Nanobody mutations at the surface of an SCP2 domain

The target is an SCP2 domain-containing protein from Spirochaetales, and the sequence used here may be just one domain of it. The binding site is a stretch of helices and adjoining loops where nonpolar and charged side chains lie close together.

Target sequence: MDEKLMYLGKSWRDEGLKLLQSEIDPQKMHNVTTSMVDIYEHGPEGKEFFLFLKCEDGKVVTFETGEVPAPEAEFIIRGPYSVFASITRGELSSTRALMTGKLRLKGNMAKAVRLAPLADRVNKVLSMIPTDYREV

Starting nanobody (VHH, 120 residues): DVQLVESGGGLVQAGGSLRLSCAASGFTFSNFHMFWGRQAPGKGREWVSDINPDGSSTYYASSVKGRFTISRDNAKNTLYLQMNNLKPEDTALYYCVKLASYDGELGFVWGQGTQVTVSS

Co-folded model of the target and the binder:
């Protein structure tokens, strides 16, 4: 059984950045330049966490995780830790989570609609990481 | 003007198959996550399946997983739902859906629907 990395932990983040840079085709990201931050509510020990991603011309140039406070970003997505974990595991699309009100989005909504499906591509790559989601 | 036009519904016996199609126009189809929803008589709208822009990720409601397959042909601007091993409880009006921005808020565009009726 492969060693699992702690979700949003330093080793998980380092492996995630490596995979995002090697597995993401900039053209399939529509050569986007943007930044986004996910704010994870009700995480382990009752803490809030973040996942920050910045793309330049479709390439992931920054990927950071940690406990709040989070970096500023063009798009801010907030919701329960369990919802984000389900998305990373491929059990729920980020677009469906927005559609059903499980996630809340701040930013330019027209651009967000066009970019929301790209988040699922990112999460599909991250799902390749053997992960301990720390859920009870 | 965004248009989503469903077709391929009909009457089928339990255990049978149908393939639904959704012709999309008025937006760059290949850039959008797409959904199938349904509404059974006297019930609210229910999520069935969704697919990412290039078709590489698919998602299914537990009630249809293993029986339904969502797919898309971006060259033809068409979304599909292959429905196998149909059951009477699958009887519903089936809708093609996309996420939209309307007046600064998130919203959804729904097609007119195609009726699927499964007889026992």
């Amino acid at each position: 059984m492969d060693e699992k990395l702690m979700y949003l932990g330093k080793s998980w983040r380092d492996e995630g950045l490596k995979l995002l840079q090697s597995e993401i085709d900039p053209q399939k990201m529509h050569n986007v330049t943007t930044s986004m931050v996910d704010i994870y509510e009700h995480g382990p020990e009752g803490k809030e966490f973040f996942l920050f991603l910045k793309c330049e011309d479709g390439k992931v140039v920054t990927f950071e995780t940690g406990e709040v406070p989070a970096p500023e970003a063009e798009f801010i997505i907030r919701g329960p830790y369990s919802v984000f974990a389900s998305i990373t595991r491929g059990e729920l699309s980020s677009t469906r989570a927005l559609m059903t009100g499980k996630l809340r989005l701040k930013g330019n909504m027209a651009k967000a609609v066009r970019l929301a499906p790209l988040a699922d591509r990112v999460n599909k790559v991250l799902s390749m990481i053997p992960t301990d989601y720390r859920e009870v | 003007d965004v248009q989503l036009v469903e077709s391929g519904g009909g009457l089928v016996q339990a255990g049978g198959s149908l393939r639904l199609s959704c012709a999309a126009s008025g937006f760059t189809f290949s850039n959008f996550h797409m959904f199938w929803g349904r509404q059974a008589p006297g019930k609210g709208r229910e999520w069935v399946s969704d697919i990412n822009p290039d078709g590489s990720s698919t998602y299914y409601a537990s009630s249809v997983k293993g029986r339904f397959t969502i797919s898309r042909d971006n060259a033809k601007n068409t979304l599909y739902l292959q429905m196998n091993n149909l059951k009477p409880e699958d009887t519903a009006l089936y809708y093609c859906v996309k996420l939209a921005s309307y007046d600064g808020e998130l919203g959804f565009v729904w097609g007119q629907g195609t009726q699927v009726t499964v007889s026992s």

Residues are numbered sequentially along each chain, not by an antibody scheme. At the start, the binder's CDR3 loop covers target L98, M99, M109 and V113, CDR1 lies against target T95 and P117, and CDR2 reaches target S93, R121 and K124. All structures and binding changes here come from a computational model that judges predicted interfaces, and none is measured. Each step mutates the current lead, the best design so far, beginning with the starting nanobody.

1. V97L and F108Y, both in CDR3, give a variant predicted to be a worse binder than the current lead. In the lead, binder F108 rests on target M99, which binder V97 only grazes. The variant has no reliable pose, so its contacts are unknown. A hydroxyl or extra bulk may fit poorly beside the nonpolar methionine, but the two effects cannot be separated. Both mutations are dropped.

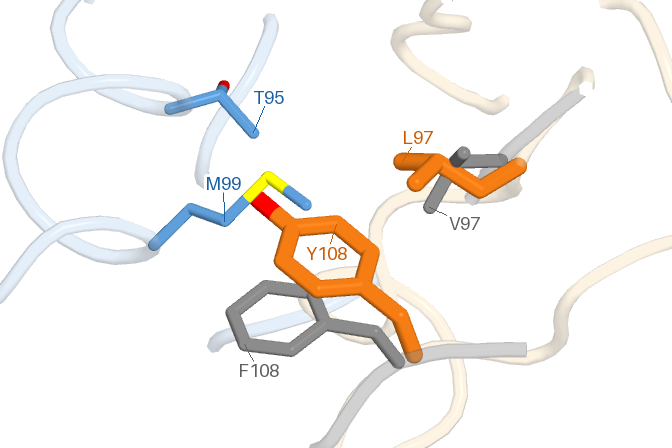
F108Y and V97L, laid onto the lead's pose near target T95 and M99, with old side chains in gray, new ones in orange and target residues in blue. Each close-up shows one of several predicted models, with close polar atoms joined by dashes; the text counts only contacts that most of the models share.

2. It would seem that N31S and H33P in CDR1 leave predicted affinity lower. Binder N31 lies against target H30, and binder H33 against target T95 and P117, but the variant cannot be placed with confidence. Proline removes the imidazole ring and restricts the backbone, which could distort the loop, although the serine may also contribute. The lead stays.

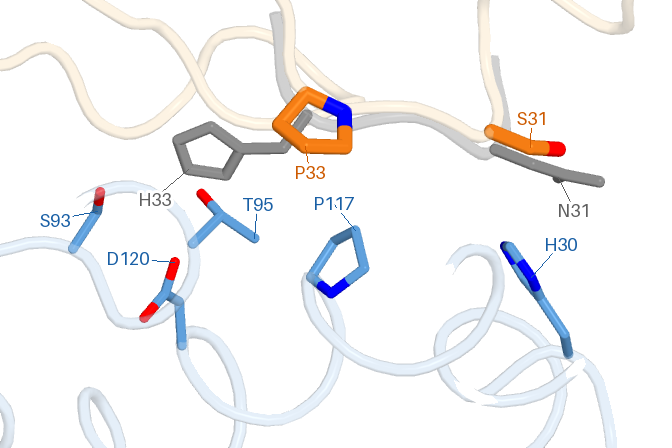
H33P and N31S, with target H30, S93, T95, P117 and D120.

3. Y59H in CDR2, paired with F108M in CDR3, is computed to underperform the current lead. Binder Y59 covers target L92 and S93, while binder F108 meets target M99. No dependable structure shows what their replacements do. Trading a large aromatic ring for a smaller ring or a flexible chain plausibly loosens the packing, and neither change is kept.

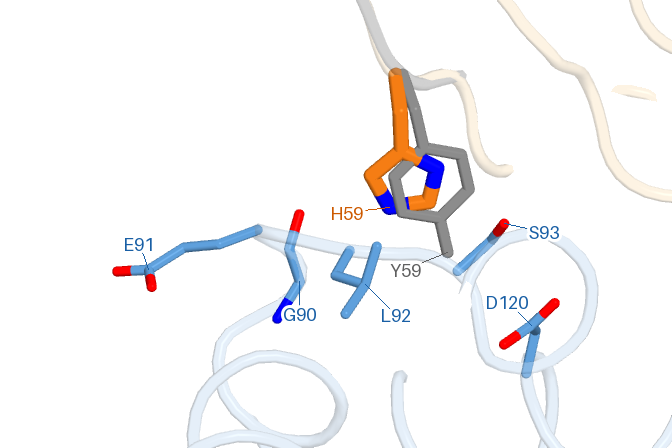
Y59H, overlaid on the lead's pose beside target G90, E91, L92, S93 and D120.

4. The CDR1 variant with F32Y and H33N is predicted to be about as good a binder as the current lead. Binder F32 packs against target V113, whereas Y32 only brushes target V113, R114 and P117. Binder N33 keeps the histidine's contact with target P117 and forms hydrogen bonds to target T95 and D120. The new polar bonds may offset the looser aromatic packing. The lead is unchanged.

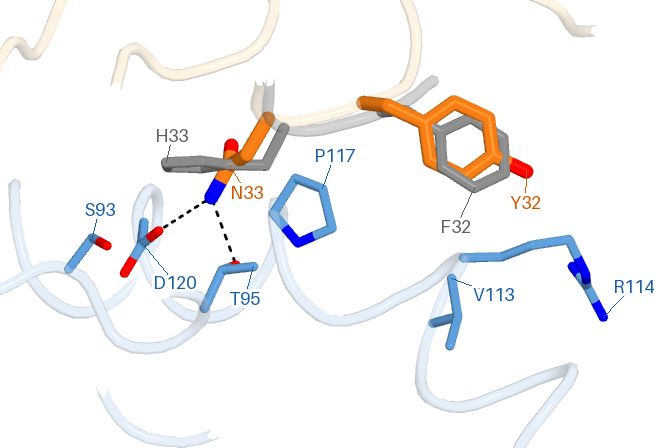
H33N and F32Y, with target T95, V113, R114, P117 and D120.

5. S57E in CDR2 and L99Y in CDR3 appear to lower modelled affinity. In the lead, binder S57 just reaches target K124, and binder L99 sits against target T95 and V113. Glutamate might seem a natural partner for the lysine, but the variant's placement is too uncertain to show any pairing. Tyrosine may also be too large for the leucine's space. Both are discarded.

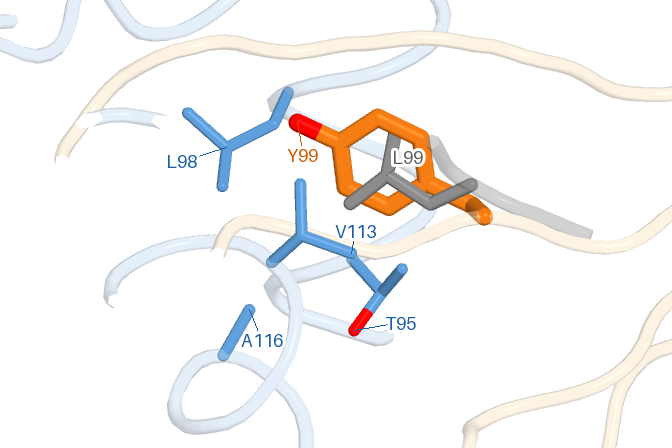
L99Y, laid onto the lead's pose among target T95, L98, V113 and A116.

6. Against the current lead, the set F35H, L99I and S101R is expected to fall short. Binder F35 in CDR1 contacts target T95, R96 and M99. In CDR3, L99 meets target T95 and V113, and S101 meets target M109 and A110. The variant has no trustworthy pose. Added polarity, altered branching or a long charged chain could each disturb this largely nonpolar patch, and none is retained.

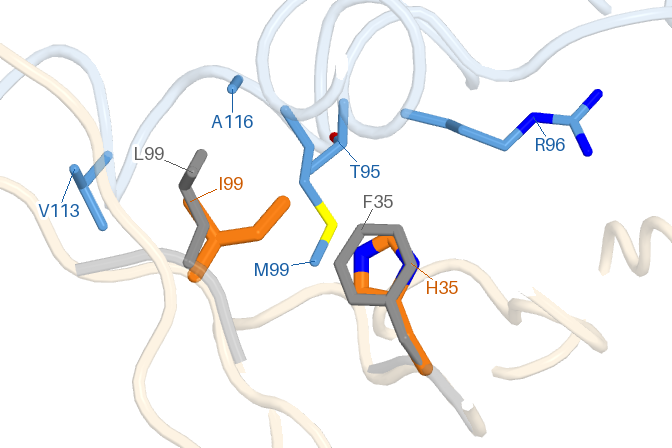
F35H and L99I, overlaid on the lead's pose with target T95, R96, M99, V113 and A116.

7. With S57D and F108W, the nanobody is predicted to be a worse binder than the current lead. The original residues face target K124 and M99 respectively, and the new contacts cannot be assigned. Tryptophan may crowd the methionine, or an acid may be unsuitable at binder position 57. The lead stands.

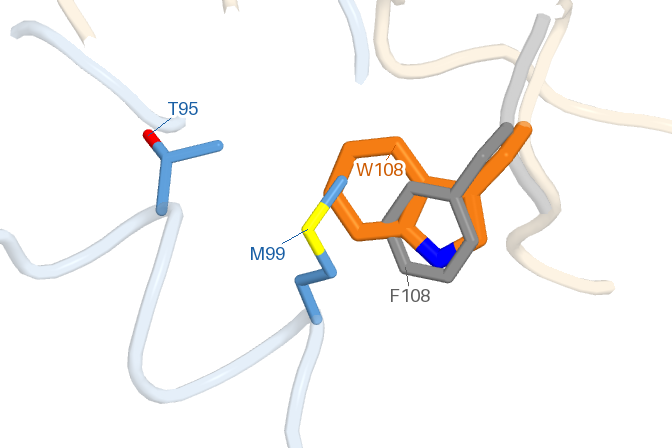
F108W, with target T95 and M99.

8. F108V alone appears to leave computed affinity lower. The variant yields no reliable complex, but this time the loss belongs to a single mutation. Valine is probably too short to replace the flat ring against target M99, and methionine often packs well on aromatic faces. The earlier tyrosine, methionine and tryptophan variants are consistent with a specific fit for phenylalanine, though each carries a second mutation. Binder F108 stays.

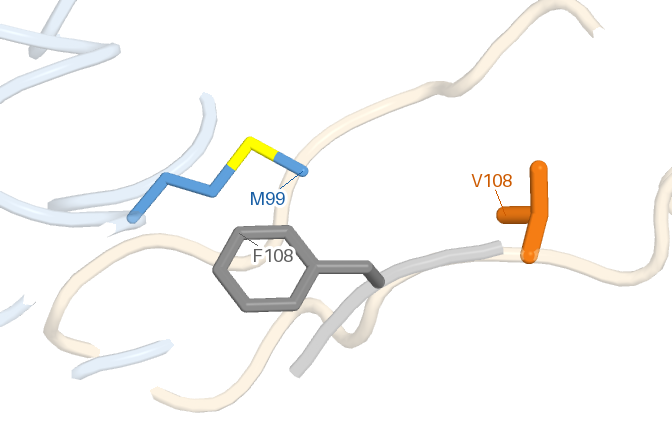
F108V, laid onto the lead's pose next to target M99.

9. N31D in CDR1 is predicted to outperform the current lead. Binder N31 packs against target H30, while D31 makes only glancing contact with target H30, R114 and P117, so direct contacts do not explain the gain. Aspartate has nearly the shape of asparagine, and its negative charge may be attracted to target R114. The N31D variant becomes the current lead.

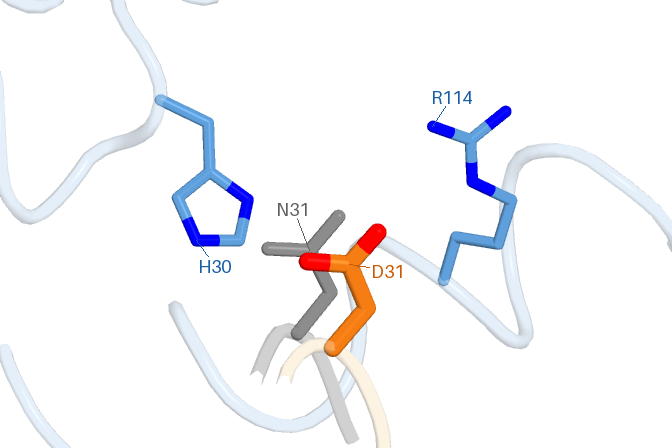
N31D, with target H30 and R114.

10. The variant with H33Y and F108I is modelled as a far worse binder than the current lead. In that lead, binder H33 leans on target T95 and binder F108 on target M99. The variant's binding geometry is unresolved. Isoleucine again removes the aromatic face, and tyrosine may overfill the space beside the threonine. Neither is carried forward.

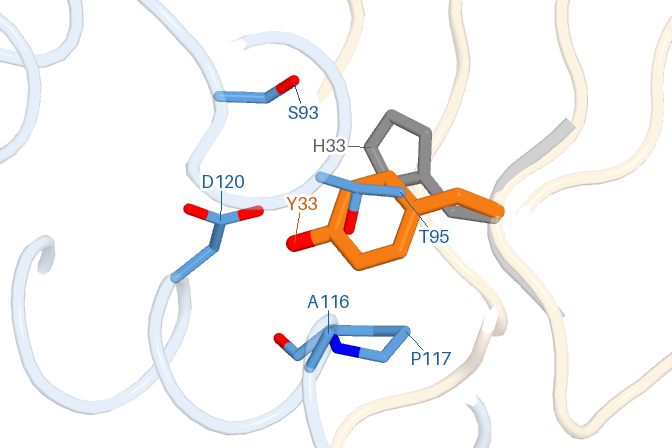
H33Y, overlaid on the lead's pose near target S93, T95, A116, P117 and D120.

11. It would seem that F35H, L99F and E105D leave predicted affinity much lower. Binder F35 and L99 both contact target T95 and M99, while E105 in CDR3 only skims target M109. No credible pose emerges for the variant. As in step 6, changing binder positions 35 and 99 together may spoil their shared packing, though no single mutation can be blamed. All three are dropped.

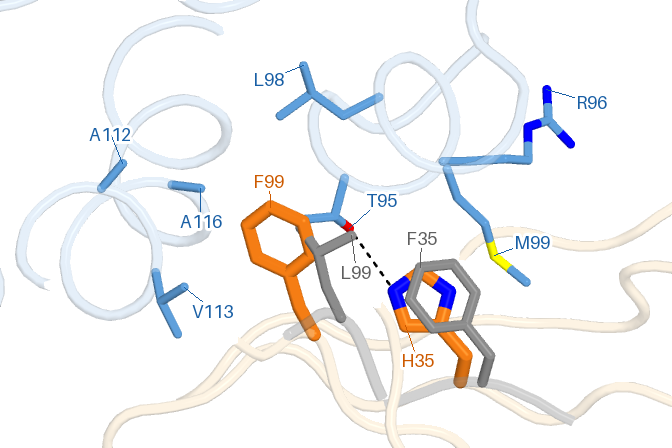
L99F and F35H, with target T95, R96, L98, M99 and V113.

12. H33Q, S57R and G104D, one in each CDR, are together computed to outperform the current lead. Binder Q33 rests on target T95 as the histidine does. Where binder S57 hardly reaches target K124, the longer R57 hydrogen-bonds to target S127 and the backbone of target I87 and T88. Arginine can donate to backbone carbonyls, which the acids of steps 5 and 7 cannot. Binder D104 turns glycine's faint contact with target M109 into a hydrogen bond to its backbone. Elsewhere, binder D31 gains a hydrogen bond to target H30, and target K124 gains a salt bridge to binder D54 and a hydrogen bond to binder S56. These additions seem to outweigh binder F35 losing contact with target R96 and M99. The credit cannot be divided, and all three mutations enter the lead.

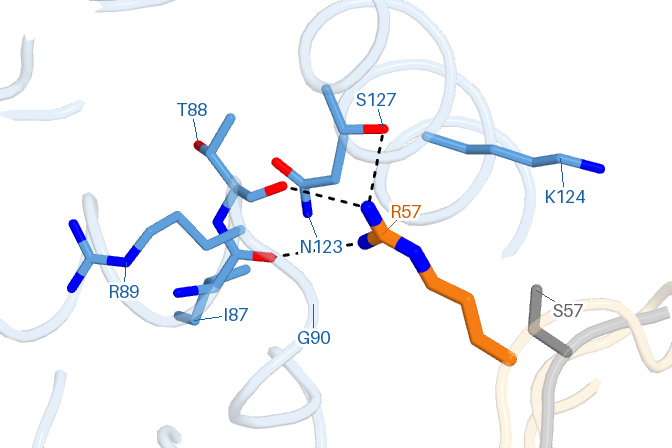
S57R, with target I87, T88, N123, K124 and S127.

13. The CDR2 variant P53K is predicted to be a far worse binder than the current lead. Binder P53 sits against target D120, so lysine might look like a route to a salt bridge, yet the variant cannot be positioned reliably. Proline's rigidity may hold the loop in shape, and nearby target R121 could repel a lysine. The proline is kept.

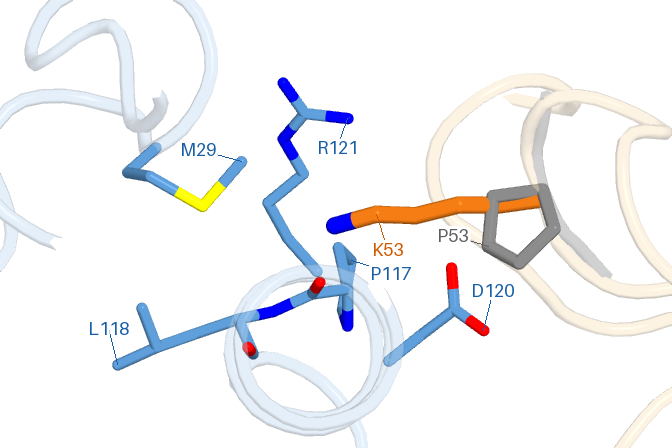
P53K, laid onto the lead's pose among target M29, P117, L118, D120 and R121.

14. D50E and N52P in CDR2 appear to leave modelled affinity much higher. Binder E50 keeps the hydrogen bond to target S93 but lacks the aspartate's salt bridge to target R96. Binder P52 still packs against target D120, without the asparagine's hydrogen bond. Nearby, binder Q33 exchanges packing on target T95 for a hydrogen bond and settles against target P117. Binder P53 shifts from target D120 to P117, where binder D31 no longer packs. These exchanges do not obviously explain so large a gain, but proline may stiffen CDR2 in a shape that suits the site. Both mutations, tested only as a pair, join the lead.

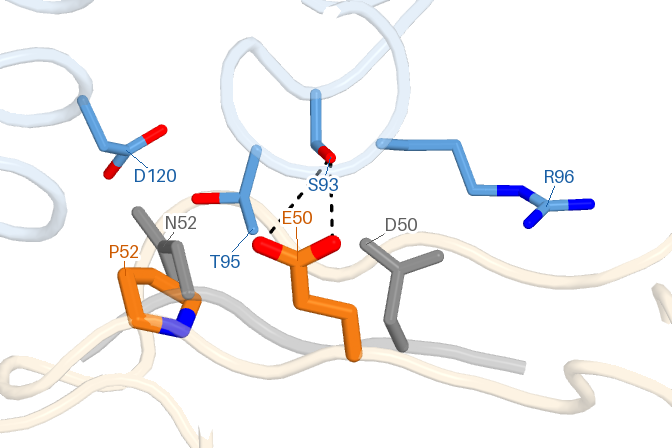
D50E and N52P, with target S93, T95, R96 and D120.

15. S101L in CDR3 is predicted to underperform the current lead by a wide margin. Binder S101 contacts target M109, and L101 reaches target A110 as well. However, packing is lost between binder D31 and target H30, binder F32 and target V113, and binder P52 and target D120. Binder E50 also comes close to the like charge of target D120. New hydrogen bonds from binder Q33 and S56, to target D120 and K124 respectively, apparently do not compensate. The larger side chain probably shifts the whole nanobody, so the serine stays.

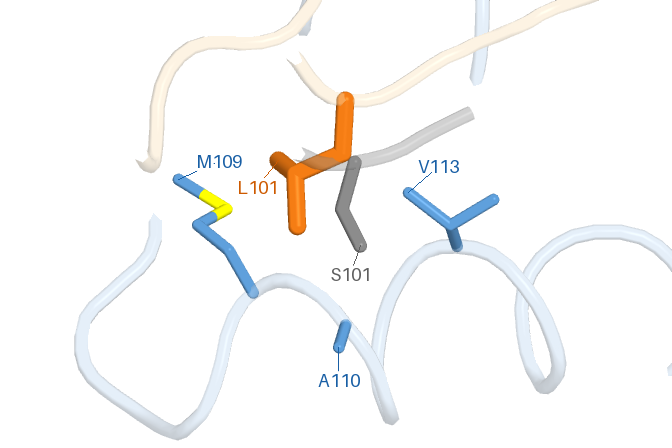
S101L, with target M109, A110 and V113.

The best design overall is the lead from step 14, carrying N31D, H33Q, D50E, N52P, S57R and G104D. It is predicted to bind far better than the starting nanobody, and its interface is modelled with confidence.

Final sequence: DVQLVESGGGLVQAGGSLRLSCAASGFTFSDFQMFWGRQAPGKGREWVSEIPPDGSRTYYASSVKGRFTISRDNAKNTLYLQMNNLKPEDTALYYCVKLASYDDELGFVWGQGTQVTVSS

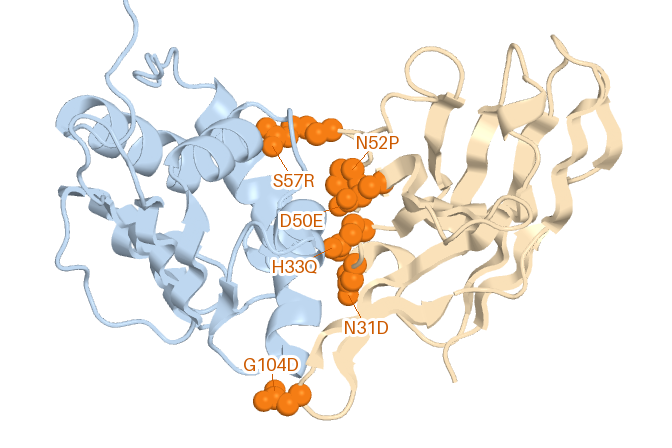
The final complex, with the target in pale blue, the binder in pale orange and the side chains that differ from the start as orange spheres.

For this target, the predictions favor closely fitted nonpolar side chains over the patch formed by target T95, M99, M109 and V113. Binder F32, F35, L99, L106 and F108 supply them, with framework W47 against target R96. Beside target M109, they favor a small residue at binder position 101, and the best design adds a hydrogen-bond acceptor at 104.

Around that patch, the predictions favor complementary polar groups. Binder D31 faces target H30, Q33 bonds to target T95, E50 to target S93, and D54 pairs with target R121 and K124. In the final complex, binder R57 reaches the backbone of target I87 and T88 and forms a salt bridge with target D120, which also accepts a hydrogen bond from binder Y59. Binder prolines 52 and 53 lie against target D120 and P117.

The clearest things to avoid, each predicted to weaken binding on its own, are valine at binder position 108, lysine at 53 and leucine at 101. Acids at 57, histidine at 35 or 59, aromatic rings at 99, and proline or tyrosine at 33 also look unfavorable, though that evidence comes only from combined mutations.